# Substitutions at the interface of a minibinder and an AA1-like protein

The target was an AA1-like domain-containing protein from the fungal family Xylariaceae, and the sequence used may represent a single domain. Its binding site consisted mainly of β-strands, bordered by loops and a helical segment.

Target sequence: MHFFSSLVFGLGLIAGTQASPAESRGVAVVHLKFHGGPASYDLYVPEDGSVVPTNNDISVSIIDVDTPNYDAISLCTFNTPGQKALVGSTTPQGVKQITVGPPQPVLSVSCRAK

Starting sequence of the 92-residue minibinder: QKLNLTIIQNKDGKGVKLRFKKSKKVKKFMIKLLKKLFKNFPEDEIEEFVDRVVKNGDGITLKLDKDFKKVRNIILSILEEIEDVDYEEKIQ

The two are predicted to dock like this:
């Protein structure tokens, strides 16, 4: 039990700490945080136009752009099941946000360089 | 206070942006517009969306997954009901 648990934990840590393939190639990565009420998830999207699936079906109403000085509403495409309205804003802390209406899952994201 | 509105056509012909300067007229206008544009967006959810949006920043940029001509025509029909409007069209 101890040996098996340590091995599984060690393998998980190694996999979880490695850089994304895009970061290994030197491509900048935008960090987005998707909110649906109390639920949230992070996504790291390379700025090379590649399409990144979210693999998450929560109904998203707010997207935080955690990468500073990156205009995600203009530079990213958010693929959703239905049509949508997006509004960009900035929090008092200086974090850019995108509000999504109607709230719905985000299926995938692609972003390009500024 | 005037309603200041700019409609921006994307060069690729997909989607449209609307820019508003901060004004007390923006909320009512945006609710009317979104009700006409989205069949699957309930009015109470539209009001919540607009309330969140109008509390932020000095200006509002609204990005819509809609055809430019459709949005433009609906905007013009709503603007017939409103006094003191500055309306501008641009191509990005």
């Amino acid at each position: 039990m101890h040996f098996f648990s340590s091995l599984v934990f060690g393998l998980g840590l190694i996999a979880g700490t490695q850089a994304s393939p895009a970061e290994s190639r030197g491509v900048a990565v935008v960090h987005l945080k998707f909110h649906g009420g109390p639920a949230s998830y992070d996504l790291y999207v390379p700025e090379d136009g590649s399409v990144v699936p979210t693999n998450n079906d929560i109904s998203v109403s707010i997207i935080d752009v955690d990468t500073p000085n990156y205009d995600a509403i203009s530079l990213c495409t958010f693929n959703t099941p239905g049509q949508k309205a997006l509004v960009g804003s900035t929090t008092p802390q200086g974090v850019k946000q995108i509000t999504v209406g109607p709230p719905q899952p985000v299926l995938s994201v692609s972003c390009r360089a500024k | 206070q005037k309603l200041n509105l700019t409609i921006i056509q994307n060069k690729d012909g997909k989607g449209v942006k609307l820019r508003f300067k901060k004004s007390k007229k923006v909320k009512k206008f945006m609710i009317k517009l979104l009700k006409k544009l989205f069949k699957n967006f309930p009015e109470d959810e539209i009001e919540e969306f607009v309330d969140r949006v109008v509390k932020n920043g000095d200006g509002i940029t609204l990005k819509l997954d809609k055809d430019f001509k459709k949005v433009r025509n609906i905007i013009l029909s709503i603007l017939e009901e409103i006094e003191d409007v500055d309306y501008e069209e641009k191509i990005q």

All structures were modelled, so every effect on binding was a prediction rather than a measurement.

The target's strands presented Ala85, Leu86, Val87 and Thr99, with Gln83, Lys84, Pro102 and Pro103 in adjoining loops. The binder met this surface with helix 2, strand 3 and nearby loops. Each candidate was made from, and compared with, the best design so far, termed the parent. Residues below belong to the binder unless assigned to the target.

## The loop before helix 2 and the end of strand 3

The first candidate, p.Phe41Met, changed a loop residue that rested against target Gly101 and Pro102. It was predicted to be damaging. Methionine reached the same two residues, so the contacts alone did not explain the result, although a flat ring may have fitted the proline better in this setting.

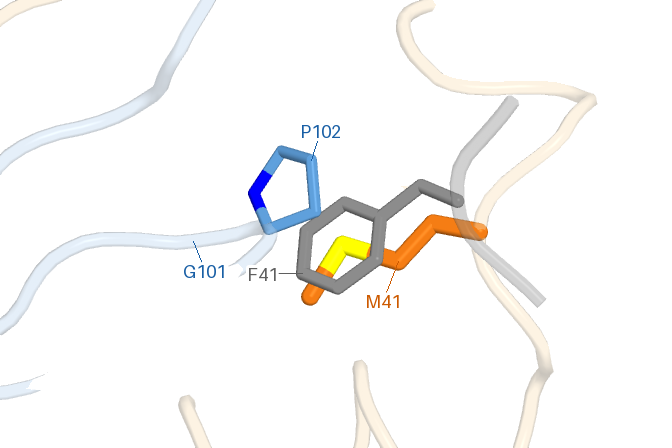
Substitution p.Phe41Met beside target Gly101 and Pro102, with the old side chain in gray, the new one in orange and target residues in blue. Dashes in these pictures mark polar contacts in a single prediction; the description keeps to bonds found in a majority of the models.

In strand 3, p.Leu64Ala shortened a side chain that lay against target Ala85. This too was predicted to be damaging. Alanine only grazed target Lys84 and Ala85, while Asp65 and Lys66 stopped packing against target Gln83, suggesting that leucine helped to seat the following loop.

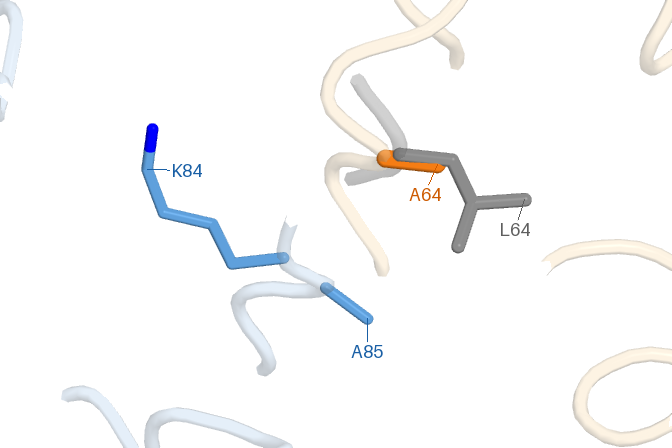
Substitution p.Leu64Ala with target Lys84 and Ala85.

The substitution p.Leu64Phe instead enlarged the side chain facing target Ala85, and the predicted effect was again damaging. Phenylalanine kept that contact but added none. With both a smaller and a larger residue disfavoured, the position probably suited the size and shape of leucine.

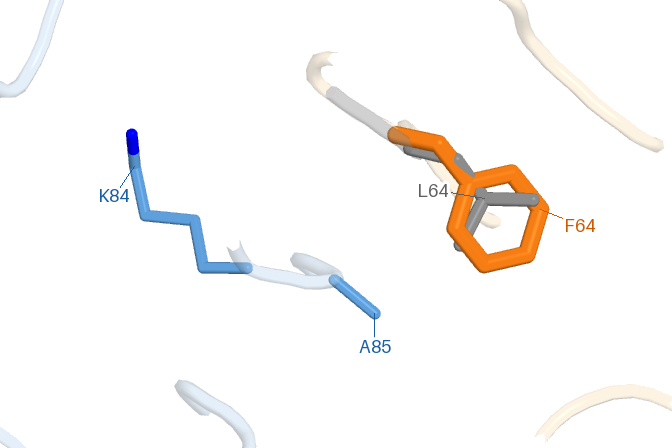
Substitution p.Leu64Phe with target Lys84 and Ala85.

## Helix 2, strand 3 and their surroundings

In helix 2, p.Glu45Tyr replaced a glutamate that only brushed target Pro103. It was predicted to be advantageous, and this candidate became the parent. Tyrosine packed against target Pro103 and hydrogen-bonded to the backbone of target Val100, so its ring and hydroxyl plausibly both contributed. The binder also shifted, gaining a hydrogen bond from the Leu37 backbone to target Gln83 and a contact between Pro42 and target Pro103, while Leu62 left target Val87.

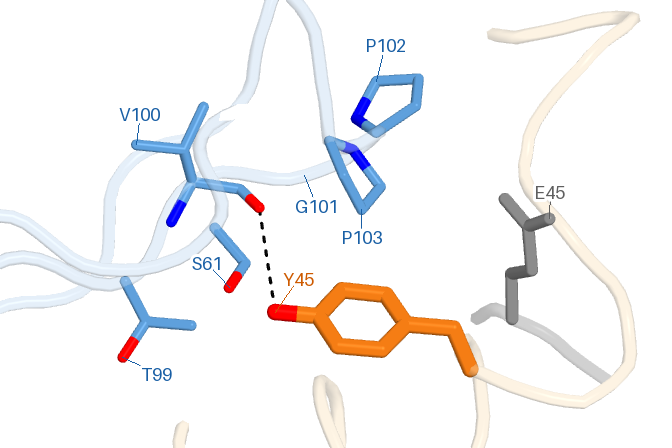
Substitution p.Glu45Tyr with target Ser61 and Thr99 to Pro103.

Leu62 of strand 3, now lying against target Ala85, was exchanged for its isomer in p.Leu62Ile. The change was predicted to be severely damaging. Isoleucine contacted target Val87 instead, and the new contacts of Leu37 and Pro42 disappeared. Branching closer to the backbone may have altered how the strand sat on the target.

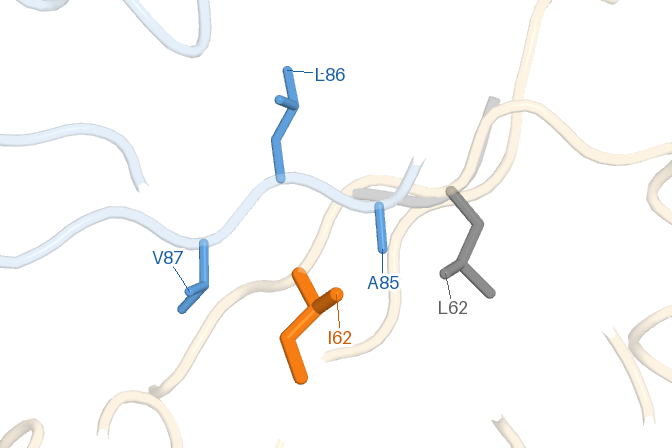
Substitution p.Leu62Ile with target Ala85, Leu86 and Val87, the old binder overlaid on the new pose.

The candidate p.Phe49Ala removed a ring in helix 2 that spanned target Ala85, Val87, Thr99, Val100 and Gly101. It was predicted to be highly damaging. Alanine scarcely reached target Thr99 and the binder moved, probably because a methyl group could not cover this broad, largely nonpolar patch.

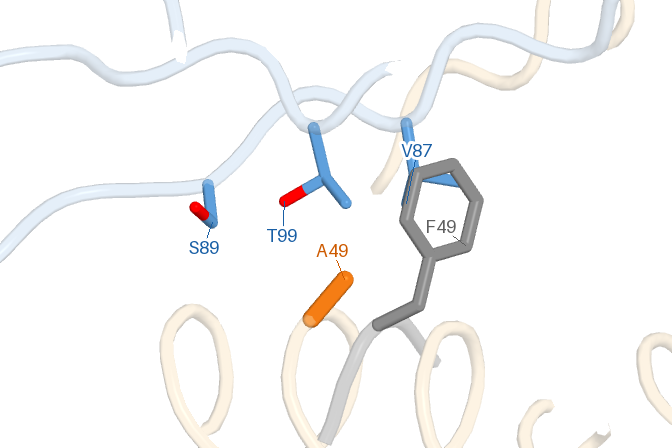
Substitution p.Phe49Ala with target Val87, Ser89 and Thr99, the old binder overlaid on the new pose.

In strand 3, p.Thr61Ile altered a residue that touched target Ile73 and shared a backbone hydrogen bond with target Leu86. The predicted effect was strongly damaging. In a shifted pose, isoleucine paired with the backbone of target Gly88 and no longer packed against target Ile73. The smaller size or the hydroxyl of threonine may have mattered.

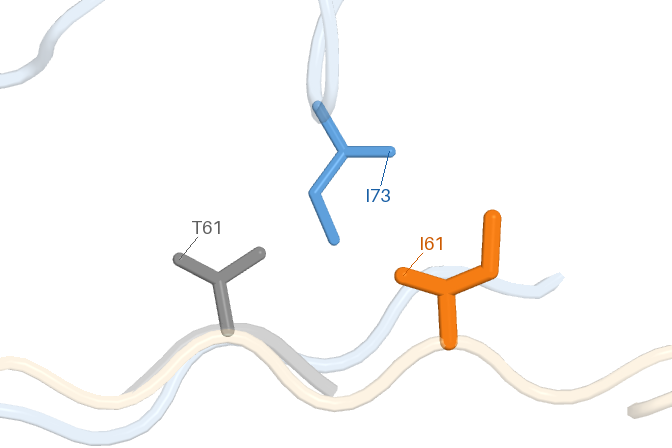
Substitution p.Thr61Ile with target Ile73, the old binder overlaid on the new pose.

The substitution p.Leu37Ser affected a helix 1 residue whose backbone hydrogen-bonded to target Gln83. It was predicted to be severely damaging. Serine made no lasting contact with the target, the pose changed, and Phe38 and Pro42 left target Pro102 and Pro103, respectively. Since the original bond came from the backbone, the leucine side chain may have acted indirectly, by supporting the binder's fold.

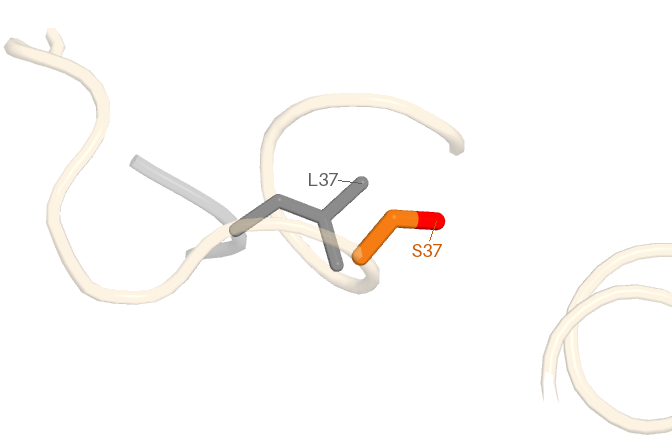
Substitution p.Leu37Ser, with no target residue near enough to be drawn.

Next, p.Phe41Met was introduced into the Tyr45 parent, where the phenylalanine still met target Gly101 and Pro102. As before, it was predicted to be damaging. The binder shifted and methionine retained only target Pro102, consistent with a flexible chain holding this loop less well amid otherwise unchanged neighbours.

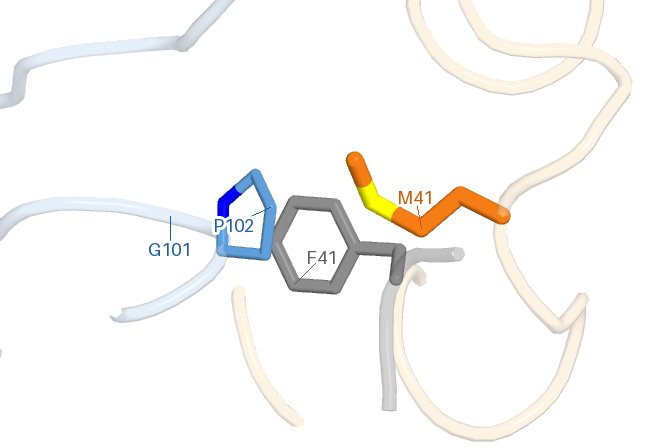
Substitution p.Phe41Met with target Gly101 and Pro102.

With p.Phe49His, a smaller, polar ring replaced the one covering target Ala85, Val87 and Thr99 to Gly101. This candidate was predicted to be highly damaging. The pose changed and histidine packed only against target Thr99, suggesting that the patch needed hydrophobic bulk more than aromaticity.

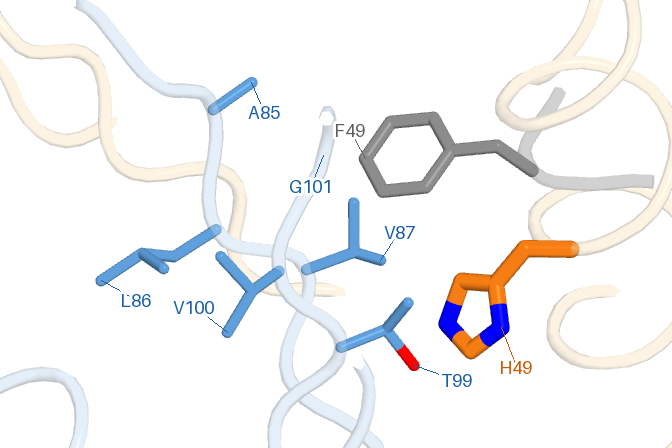
Substitution p.Phe49His with target Ala85 to Val87 and Thr99 to Gly101.

The substitution p.Thr61Glu placed a charge where threonine met target Ile73 and the backbone of target Leu86. It was predicted to be strongly damaging. Glutamate only skimmed target Leu86, Val87 and Gly88, and Tyr45 lost its hydrogen bond to target Val100. As nonpolar isoleucine had also fared badly, charge alone seemed a less likely cause than the loss of threonine's compact fit.

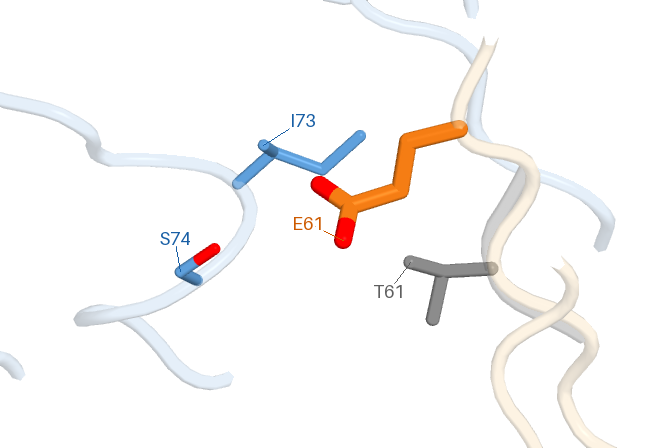
Substitution p.Thr61Glu with target Ile73 and Ser74, the old binder overlaid on the new pose.

The candidate p.Phe38Met + p.Phe41Met + p.Phe49Met exchanged three rings together. In the loop, Phe38 had touched target Gln83, Lys84, Ala85 and Pro102, and Phe41 target Gly101 and Pro102, while Phe49 had covered the patch around target Val87. The combination was predicted to be advantageous and became the parent. In a shifted pose, Met38 contacted target Lys84 and Ala85, Met41 target Gly101 and Pro102, and Met49 target Val87 and Thr99. Elsewhere, Met30 reached target Val87, and Lys17 and Asn56 gained hydrogen bonds to target Ser74 and Ser89, respectively.

Flexible, nonpolar methionines may have let the binder settle differently, but no single substitution could be credited. The contacts of Leu37 and Pro42 were lost here too, so their loss was not a sufficient explanation for the earlier setbacks.

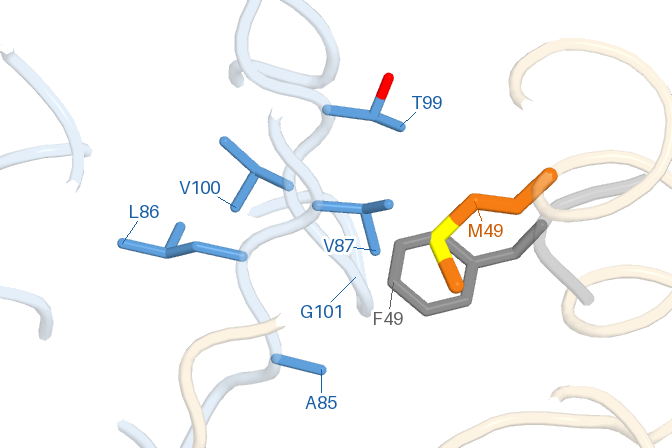
Substitution p.Phe49Met with target Ala85 to Val87 and Thr99 to Gly101.

## The helices and loop near target Val87 to Thr99

In helix 2, p.Arg52Lys changed a residue that now only grazed target Ile62 and Thr99. It was predicted to be tolerated, with no clear gain, and the parent was retained. Lysine made no persistent contact, but there had apparently been little to lose.

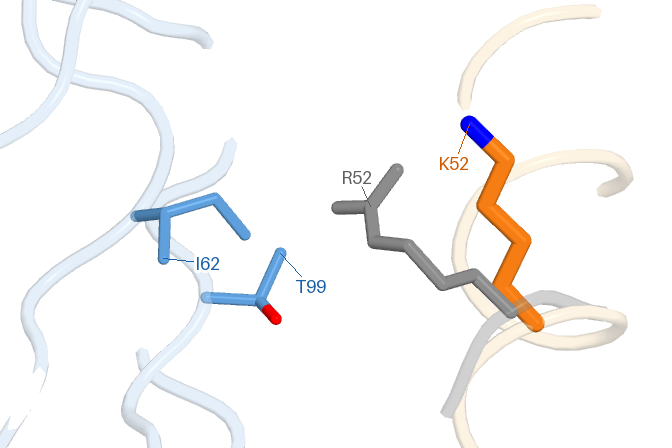
Substitution p.Arg52Lys with target Ile62 and Thr99.

The helix 1 substitution p.Met30Thr shortened a side chain resting on target Val87. It too was predicted to be tolerated, and was not carried forward. Threonine had no stable target contact, but Ile60 came to lie against target Val87, possibly in compensation.

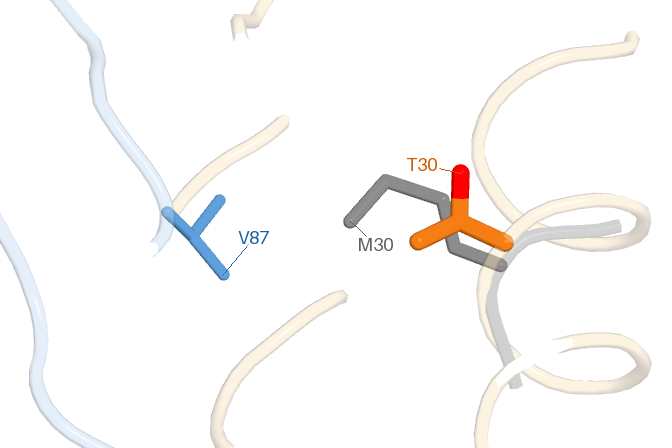
Substitution p.Met30Thr with target Val87.

The candidate p.Arg52Leu removed the charge from the side chain that skimmed target Ile62 and Thr99. Predicted to be tolerated, it left the parent in place. Leucine made only glancing contact with target Ile62, Gln97 and Thr99, again suggesting that this parent depended little on position 52.

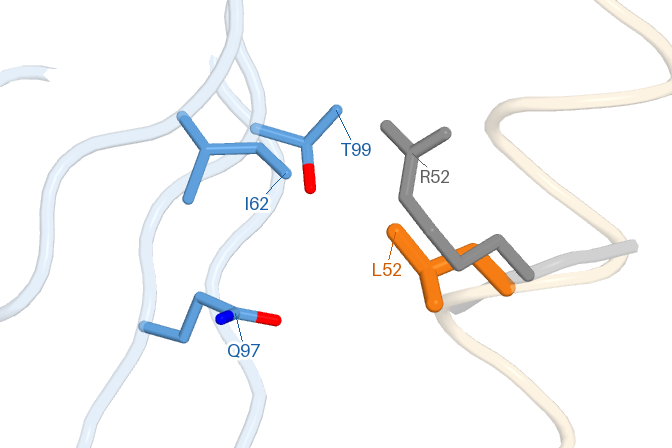
Substitution p.Arg52Leu with target Ile62, Gln97 and Thr99.

In the loop after helix 2, p.Asn56His replaced a residue that hydrogen-bonded to target Ser89 and lay along target Ser89, Thr90 and Thr91. The change was predicted to be advantageous and was carried forward. Histidine preserved these contacts and extended to target Pro92, while Arg52 gained a hydrogen bond to target Gln97. The imidazole ring probably offered more packing surface while remaining polar enough for this hydroxyl-rich stretch.

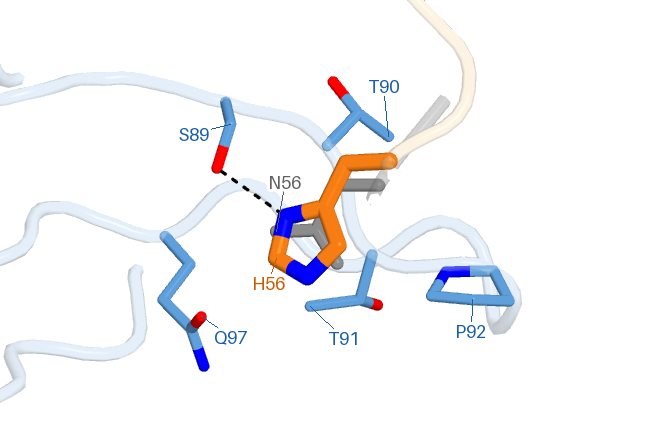
Substitution p.Asn56His with target Ser89 to Pro92 and Gln97.

In helix 2, p.Val53Ala trimmed a side chain that sat against target Val87. It was predicted to be tolerated but did not displace the parent. Alanine only brushed target Val87 and Ser89, and Arg52 and Gly57 lost hydrogen bonds to the target. New packing of Tyr45 and Met49 around target Val100 may have offset these losses.

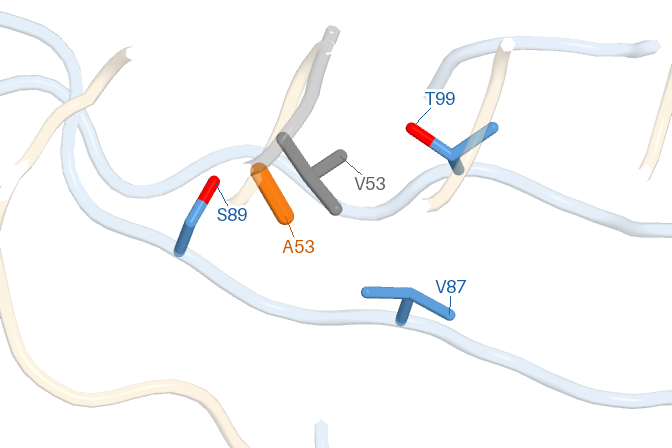
Substitution p.Val53Ala with target Val87, Ser89 and Thr99.

## The interface as a whole

The best design carried p.Phe38Met + p.Phe41Met + p.Glu45Tyr + p.Phe49Met + p.Asn56His. It was predicted to be a large improvement on the starting design, and its interface was modelled with confidence.

Final sequence: QKLNLTIIQNKDGKGVKLRFKKSKKVKKFMIKLLKKLMKNMPEDYIEEMVDRVVKHGDGITLKLDKDFKKVRNIILSILEEIEDVDYEEKIQ

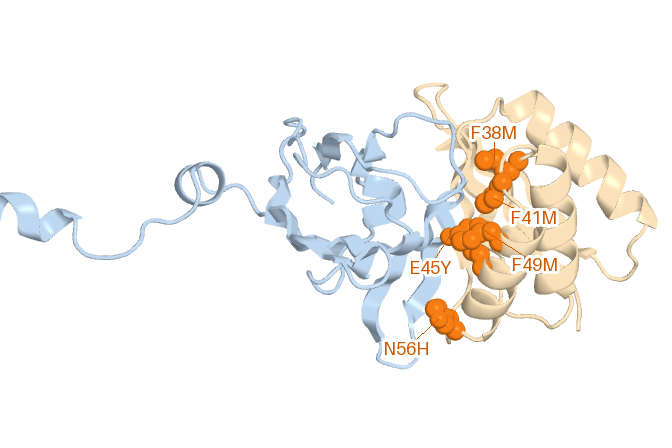
The final complex, with the target in pale blue, the binder in pale orange and side chains that differ from the start as orange spheres.

In this design, Gly57, Thr61, Lys63 and Asp65 paired backbone to backbone with target Thr90, Gly88, Leu86 and Lys84, respectively. Salt bridges joined Arg19 to target Asp71 and Asp65 to target Lys84. Along the paired strand, the predictions favoured threonine at 61 and leucines at 62 and 64, and in helix 1 they favoured leucine at 37.

Beside that strand, they favoured tyrosine at 45, reaching target Pro103 and the backbone of target Val100, and histidine at 56, along target Ser89 to Pro92. Position 49 was best served by a sizeable hydrophobic side chain over target Val87 and Thr99. Methionines at 38, 41 and 49 were favoured as a set, whereas positions 30, 52 and 53 accepted the replacements tried. The predictions argued against a small or polar residue at 49, methionine at 41 alone, serine at 37, and even conservative changes at 61, 62 and 64.